The target was a MoaD/ThiS family protein from a Planctomycetaceae bacterium.

Target sequence: MSITVEFFGLARKRAGVASIEIDAHTIGTAFDVLESLLPKWADACLDDGHLKRSFLANVNSRTFVNDRNQPLQDGDHLLILAADVGG

Starting nanobody, numbered sequentially along the chain: QVQLQESGGGLVQAGGSLRLSCTTSGLTLSVDILSWFRQAPGEEREFVGAIDVSDGKADYADSVKGRFTISRDNAKNTFYLQMNSLKTEDTAVYYCAAVQFSEDDTRELDEYWGQGTQVTVSS

The predicted pose of the binder on its target:
């Protein structure tokens, strides 16, 4: 299962890339994989395997998600949004 | 019943400007984050930008940075998307989406979507 994770705002700054392709079947697995691959992003954006308050996840520009068990499909786009202060 | 309503769409020539509005109706909605998305015919919906209501800071997709600005009317629950230097590739239906975090648990959220407003940019 290959999904594309796209980062915005502070999430993008801390990830160091605009996007990354990963293998994940759920939102929670995606966060766990991202924590392993992008520890600086995870330090800034995750708390105990969940997004911190200032960040949002959205699937395919259609659904905001906060449930780690939310399934993902092959080819999904996972957006990590951060409307943060000044960068 | 809470609904978002976009308005201000229309036909404009390339290089022109439009301002879209996103207004709540019905119940008072405490918006934490307001986002704009768009979808061109035959394309996937894409992120345009979002504003964090608590501090007024916004972020934008690369394709619109420097051309689009999200703002809020402090006196009303109305949000704007100012679109300048419009290009034909900006032609799309534009949607606003509001997110409200739960008072008890910020890991819970409610989302609300508008019905969309058409923007057509002619060359």
């Amino acid at each position: 299962m290959s999904i594309t994770v796209e980062f915005f705002g502070l999430a993008r700054k801390r990830a160091g890339v605009a996007s990354i392709e990963i293998d994940a079947h759920t939102i929670g697995t995606a966060f766990d994989v991202l924590e392993s691959l992008l520890p600086k992003w995870a330090d800034a954006c995750l708390d105990d395997g969940h997004l911190k308050r200032s960040f949002l996840a959205n699937v395919n520009s259609r659904t905001f998600v906060n449930d780690r068990n939310q399934p993902l499909q092959d080819g999904d786009h996972l957006l990590i949004l951060a409307a943060d202060v000044g960068g | 019943q809470v609904q978002l309503q976009e308005s201000g769409g229309g036909l404009v020539q390339a290089g022109g400007s439009l301002r879209l509005s996103c207004t709540t109706s019905g119940l008072t909605l405490s918006v934490d984050i307001l986002s704009w998305f768009r979808q061109a015919p035959g394309e996937e919906r894409e992120f345009v930008g979002a504003i964090d209501v608590s501090d007024g800071k916004a972020d934008y997709a690369d394709s619109v940075k420097g051309r689009f600005t999200i703002s809020r009317d402090n006196a009303k629950n109305t949000f704007y998307l100012q679109m300048n230097s419009l290009k034909t590739e900006d032609t799309a239906v534009y949607y606003c989406a509001a997110v409200q975090f739960s008072e008890d648990d910020t890991r819970e959220l409610d989302e609300y979507w508008g019905q969309g407003t058409q923007v057509t940019v002619s060359s």

All structures and effects on binding described here were computational predictions, not measurements.

## Trial 1: Positions 35 and 99

Calculations indicated that S35Y with V99I strongly disfavored complex formation relative to the starting nanobody, the first baseline. Y35 reached the target's L56, F64, L81 and A82, while I99 kept valine's partners, L56 and F64. The binder's A97 and E111, however, each lost an interaction with target F64, suggesting crowding there.

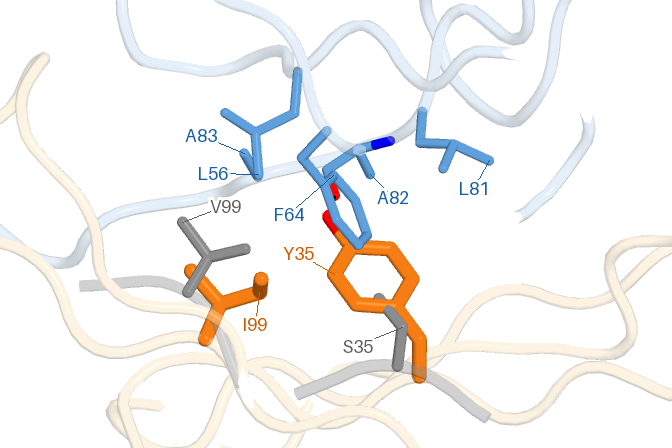
S35Y and V99I near target L56, F64 and L81, with old side chains gray, new ones orange and target residues blue. Dashes in these pictures mark polar contacts in a single prediction; the text counts only contacts that most of the models share.

## Trial 2: CDR2 and position 111

In a word, the prediction for A50S, D55S, K57L and E111D was neutral, so the baseline stayed. Position 57 traded target D84 for G86, and positions 50 and 55 remained marginal. D111 retained glutamate's hydrogen bond to the backbone of target F64, so the shorter acid apparently sufficed.

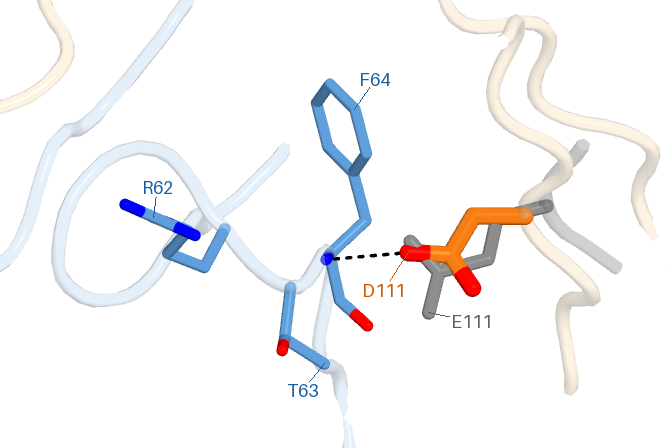
E111D beside target R62, T63 and F64.

## Trial 3: Positions 99 and 106

Predicted binding under V99L and T106R was severely impaired. L99 still lay against target L56 and F64, but binder A97 lost its contact with F64. R106 gained a hydrogen bond to the backbone of target R53, at the possible cost of bringing two positive charges together.

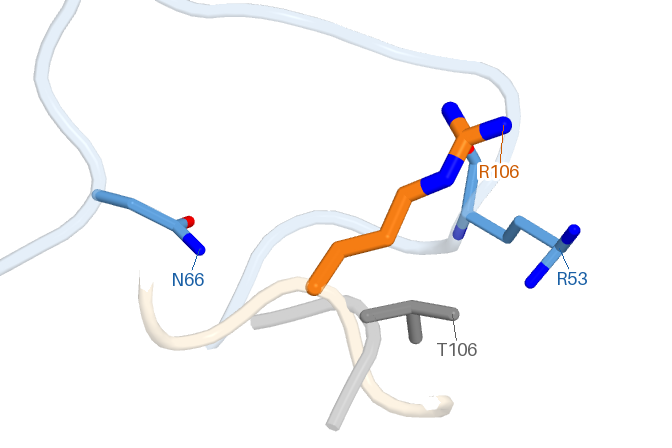
T106R beside target R53 and N66.

## Trial 4: CDR2 and CDR3

Together, I51L, A97V, T106V and R107H were expected to weaken the complex greatly. V97 still met target F64, and H107 preserved arginine's contacts with target H50 and N66. Framework Q39 lost its hydrogen bond to target R62, but the contacts did not clearly explain so large a drop.

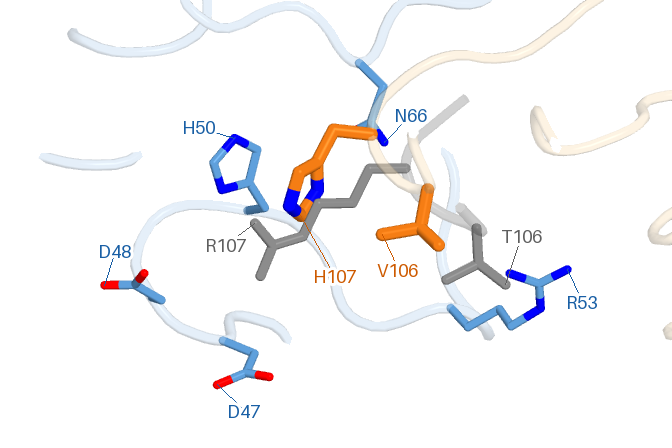
R107H and T106V near target H50, R53 and N66.

## Trial 5: Positions 57 and 97

The variant carrying K57V and A97W fell far below the baseline in the predictions. No reliable binding arrangement emerged. Binder K57 had rested against target D84, and A97 against F64. Tryptophan may have been too large for alanine's space, although its effect was not isolated.

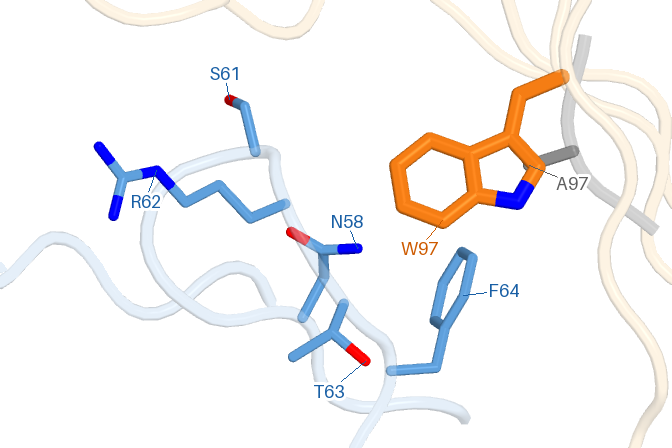
A97W near target N58, R62 and F64.

## Trial 6: Position 57 and CDR3

Calculations indicated that K57R, F101H, R107G and L109E heavily disfavored the complex. Position 57 shifted from target D84 to V85. More tellingly, CDR3 loosened: H101 left target L56, G107 gave up H50 and N66, and E109 left F64. A carboxylate was probably a poor replacement for leucine against that aromatic ring.

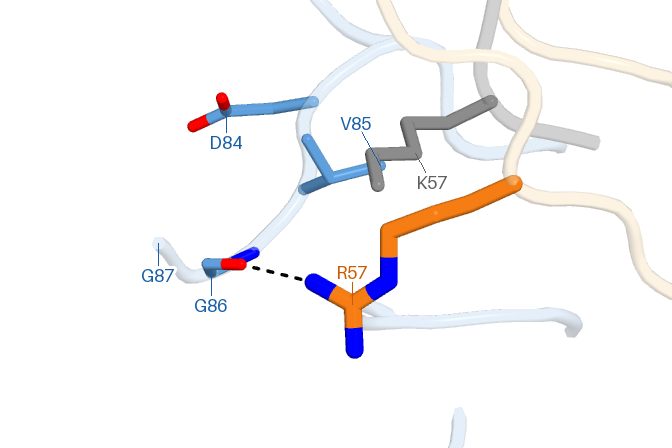
K57R near target D84 and V85.

## Trial 7: Positions 33 and 107

The computed verdict on I33R with R107K was much worse, and the binder could not be placed reliably. I33 had contacted target L56, a hydrophobic neighbor that arginine's charge might not suit. Lysine preserved the charge at 107, but whether it could keep the contacts with target H50 and N66 remained unknown.

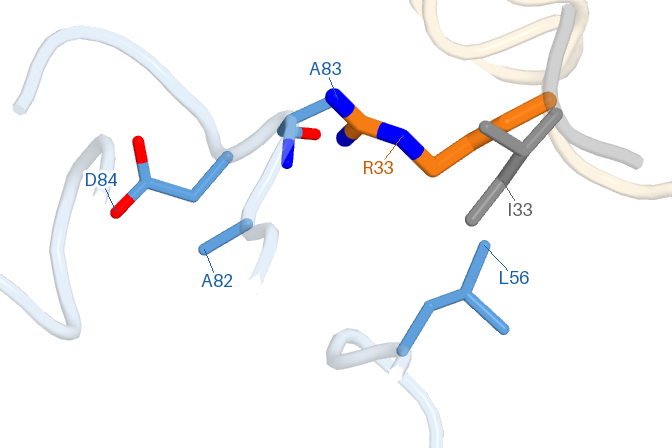
I33R, laid onto the earlier design's pose, near target L56, A82 and D84.

## Trial 8: Positions 33 and 55

Modelled binding under I33Q and D55L was improved, and this variant became the baseline. Q33 kept the contact with target L56 and added a hydrogen bond to the backbone of target S54, as a neutral amide can. L55 settled against target D84, which aspartate had only grazed, perhaps also relieving repulsion between two acids. Either substitution could have supplied the gain.

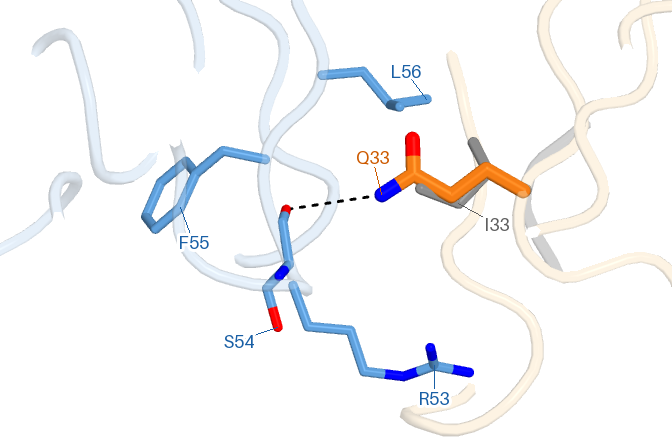
I33Q beside target S54 and L56.

## Trial 9: Positions 59 and 101

D59E with F101P was expected to weaken the complex substantially. E59 kept the hydrogen bond to the backbone of target G9, but exchanged packing against G9, A83 and V85 for F8. Proline lost phenylalanine's contacts with target R53 and L56 and may also have constrained the loop.

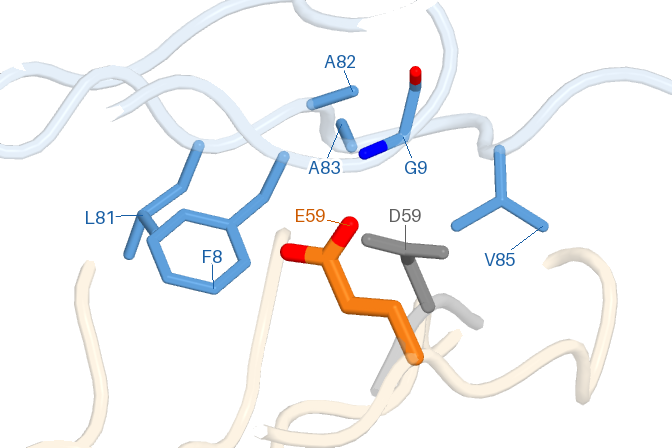
D59E near target F8, G9, A83 and V85.

## Trial 10: All three loops

The combination of Q33I, S35M, D59F and R107Y was predicted to underperform the baseline. M35 reached target L56 and F64, and F59 spread across target F8, G9 and L81 through A83. However, the side-chain hydrogen bonds from positions 33, 59 and 107 disappeared, as did salt bridges to target R53 and D84. The added hydrophobic contact apparently did not compensate.

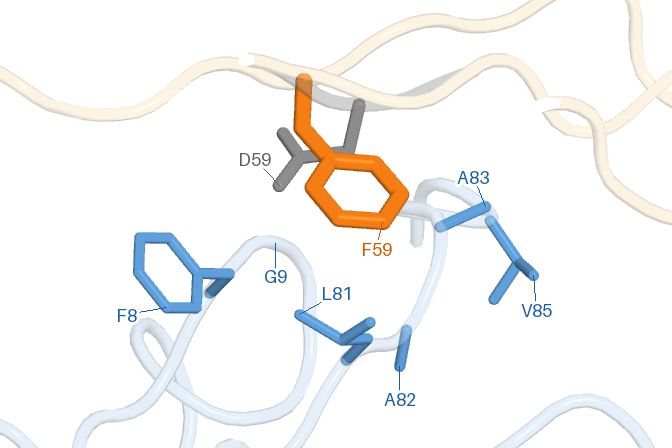
D59F near target F8, G9, L81 and A83.

## Trial 11: CDR1 and CDR3

Calculations indicated that Q33E, S35W, L109Y and E111D strongly disfavored binding, leaving no dependable pose to inspect. E111D had been tolerated in trial 2, which cast suspicion on the others. Tryptophan at 35, like the earlier tyrosine, may have crowded target F64 and L81.

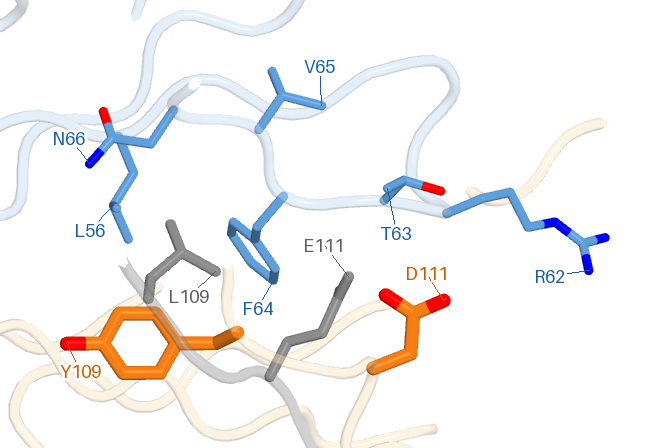
E111D and L109Y, laid onto the earlier design's pose, near target L56, F64 and N66.

## Trial 12: Positions 59 and 99

Summed up briefly, the prediction for D59W with V99F was far worse. The binder adopted a different pose: position 59 moved from target G9, A83 and V85 to F8, N58, F64 and L79, while position 99 left L56 and F64 for A82 and A83. The original arrangement probably could not accommodate one or both rings.

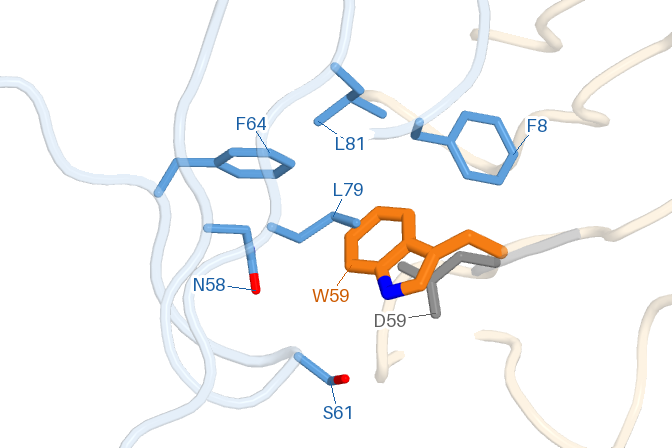
D59W near target F8, N58, F64 and L79, with the old binder laid onto the new pose.

## Trial 13: Positions 52 and 109

Predicted binding under D52I and L109F was enhanced, and both were carried forward. I52 extended its contact from target A83 to A82 and D84, removing a negative charge near that acid. F109 added target L56 and V65 to leucine's partners, F64 and N66. Broader nonpolar packing plausibly outweighed the loss of salt bridges to target R53 and D84.

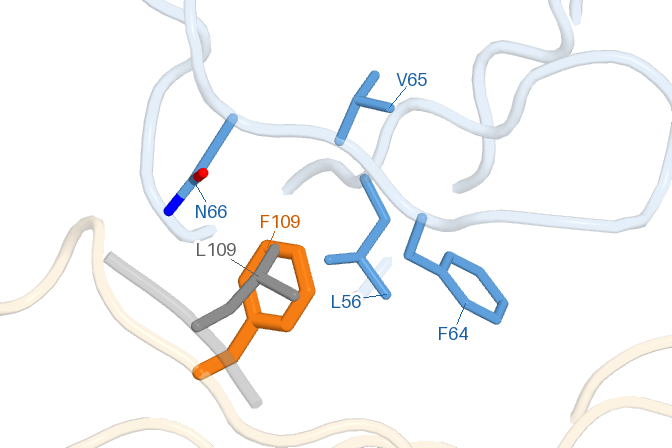
L109F against target L56, F64, V65 and N66.

## Trial 14: Position 59 and CDR3

D59E, A97M, R107T and F109L were expected to destabilize the complex severely, and no trustworthy pose was found. The set shortened the binder side chains that had met target H50 and L56, while enlarging position 97 beside target F64. The individual costs could not be separated.

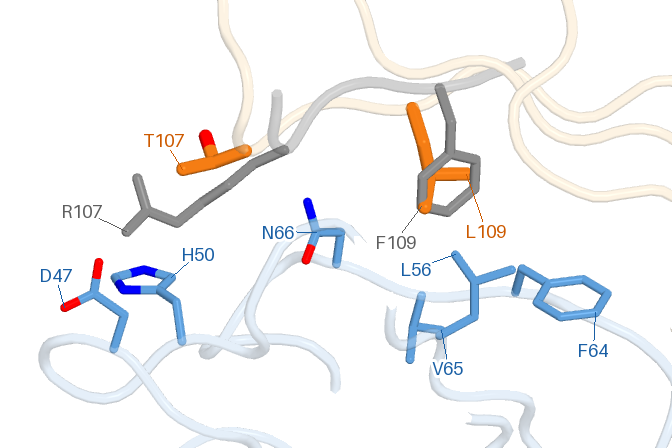
F109L and R107T near target H50, L56, F64 and N66.

## Trial 15: Position 55 and CDR3

The variant with L55D, F101L, E103P and E111Q outperformed the baseline in the predictions and replaced it. L101 exchanged target L56 for D84 while keeping R53 and A83, and binder Q33 gained a hydrogen bond to the backbone of target A82. Q111 preserved the bond to the backbone of target F64, so charge seemed unnecessary there. P103 only brushed target R53 but may have stiffened the loop. The restored D55 met target V85, showing that leucine was dispensable in this combination.

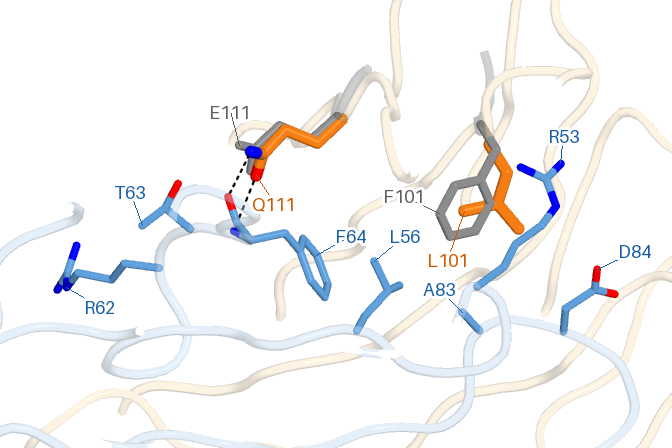
F101L and E111Q near target R53, F64, A83 and D84.

## Trial 16: Positions 99 and 109

Calculations indicated that V99I with F109V disfavored complex formation. I99 reached no new partners, and the smaller V109 no longer touched target L56. Binder R107 also lost its contacts with target H50 and N66, suggesting that CDR3 had shifted.

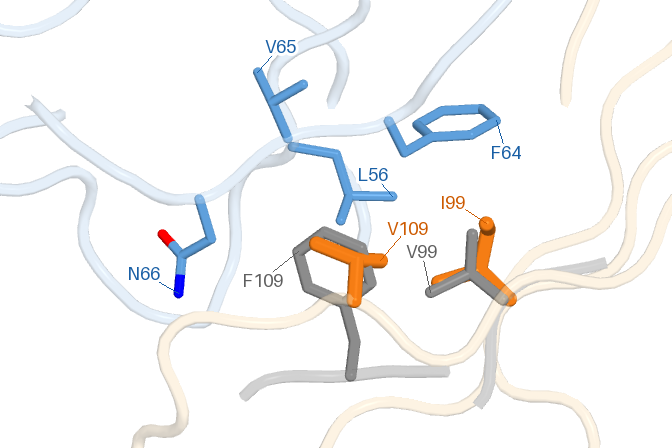
F109V and V99I near target L56, F64 and N66.

## What the predictions favored

The best design came from trial 15 and was predicted to bind far better than the starting nanobody. It carried I33Q, D52I, F101L, E103P, L109F and E111Q.

Final sequence: QVQLQESGGGLVQAGGSLRLSCTTSGLTLSVDQLSWFRQAPGEEREFVGAIIVSDGKADYADSVKGRFTISRDNAKNTFYLQMNSLKTEDTAVYYCAAVQLSPDDTREFDQYWGQGTQVTVSS

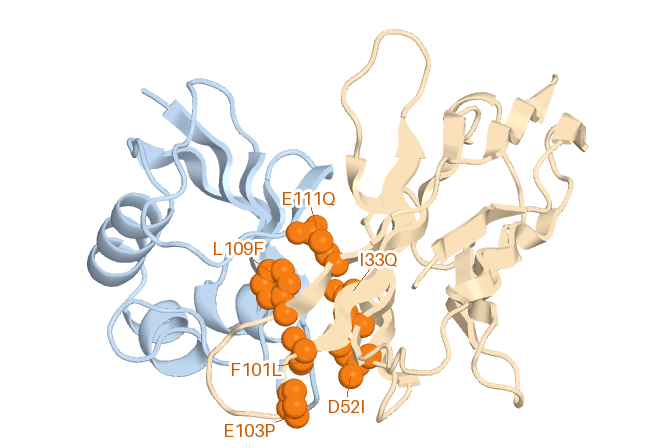
The final complex, with the target pale blue, the binder pale orange and side chains differing from the start as orange spheres.

The predictions favored closely fitted hydrophobic cover over the target's L56 and F64, supplied by binder V99 and F109 with framework F37 and W113. Framework F47 covered target F8, L79 and L81, while the aliphatic I52 and L101 lay along target A83 and D84.

Around that core, the favored design used neutral amides at binder positions 33 and 111 to bond to the backbone of target A82 and F64. Binder R107 contacted target H50, L51 and N66 and formed a salt bridge with D47. Framework D62 paired with target R12, and Q39 with R62.

The predictions argued against enlarging binder positions 35, 59, 97 or 99, replacing R107, or putting a charge at 33 or 109. Every variant that did so scored below its baseline, although each carried several substitutions, so these warnings remained inferences.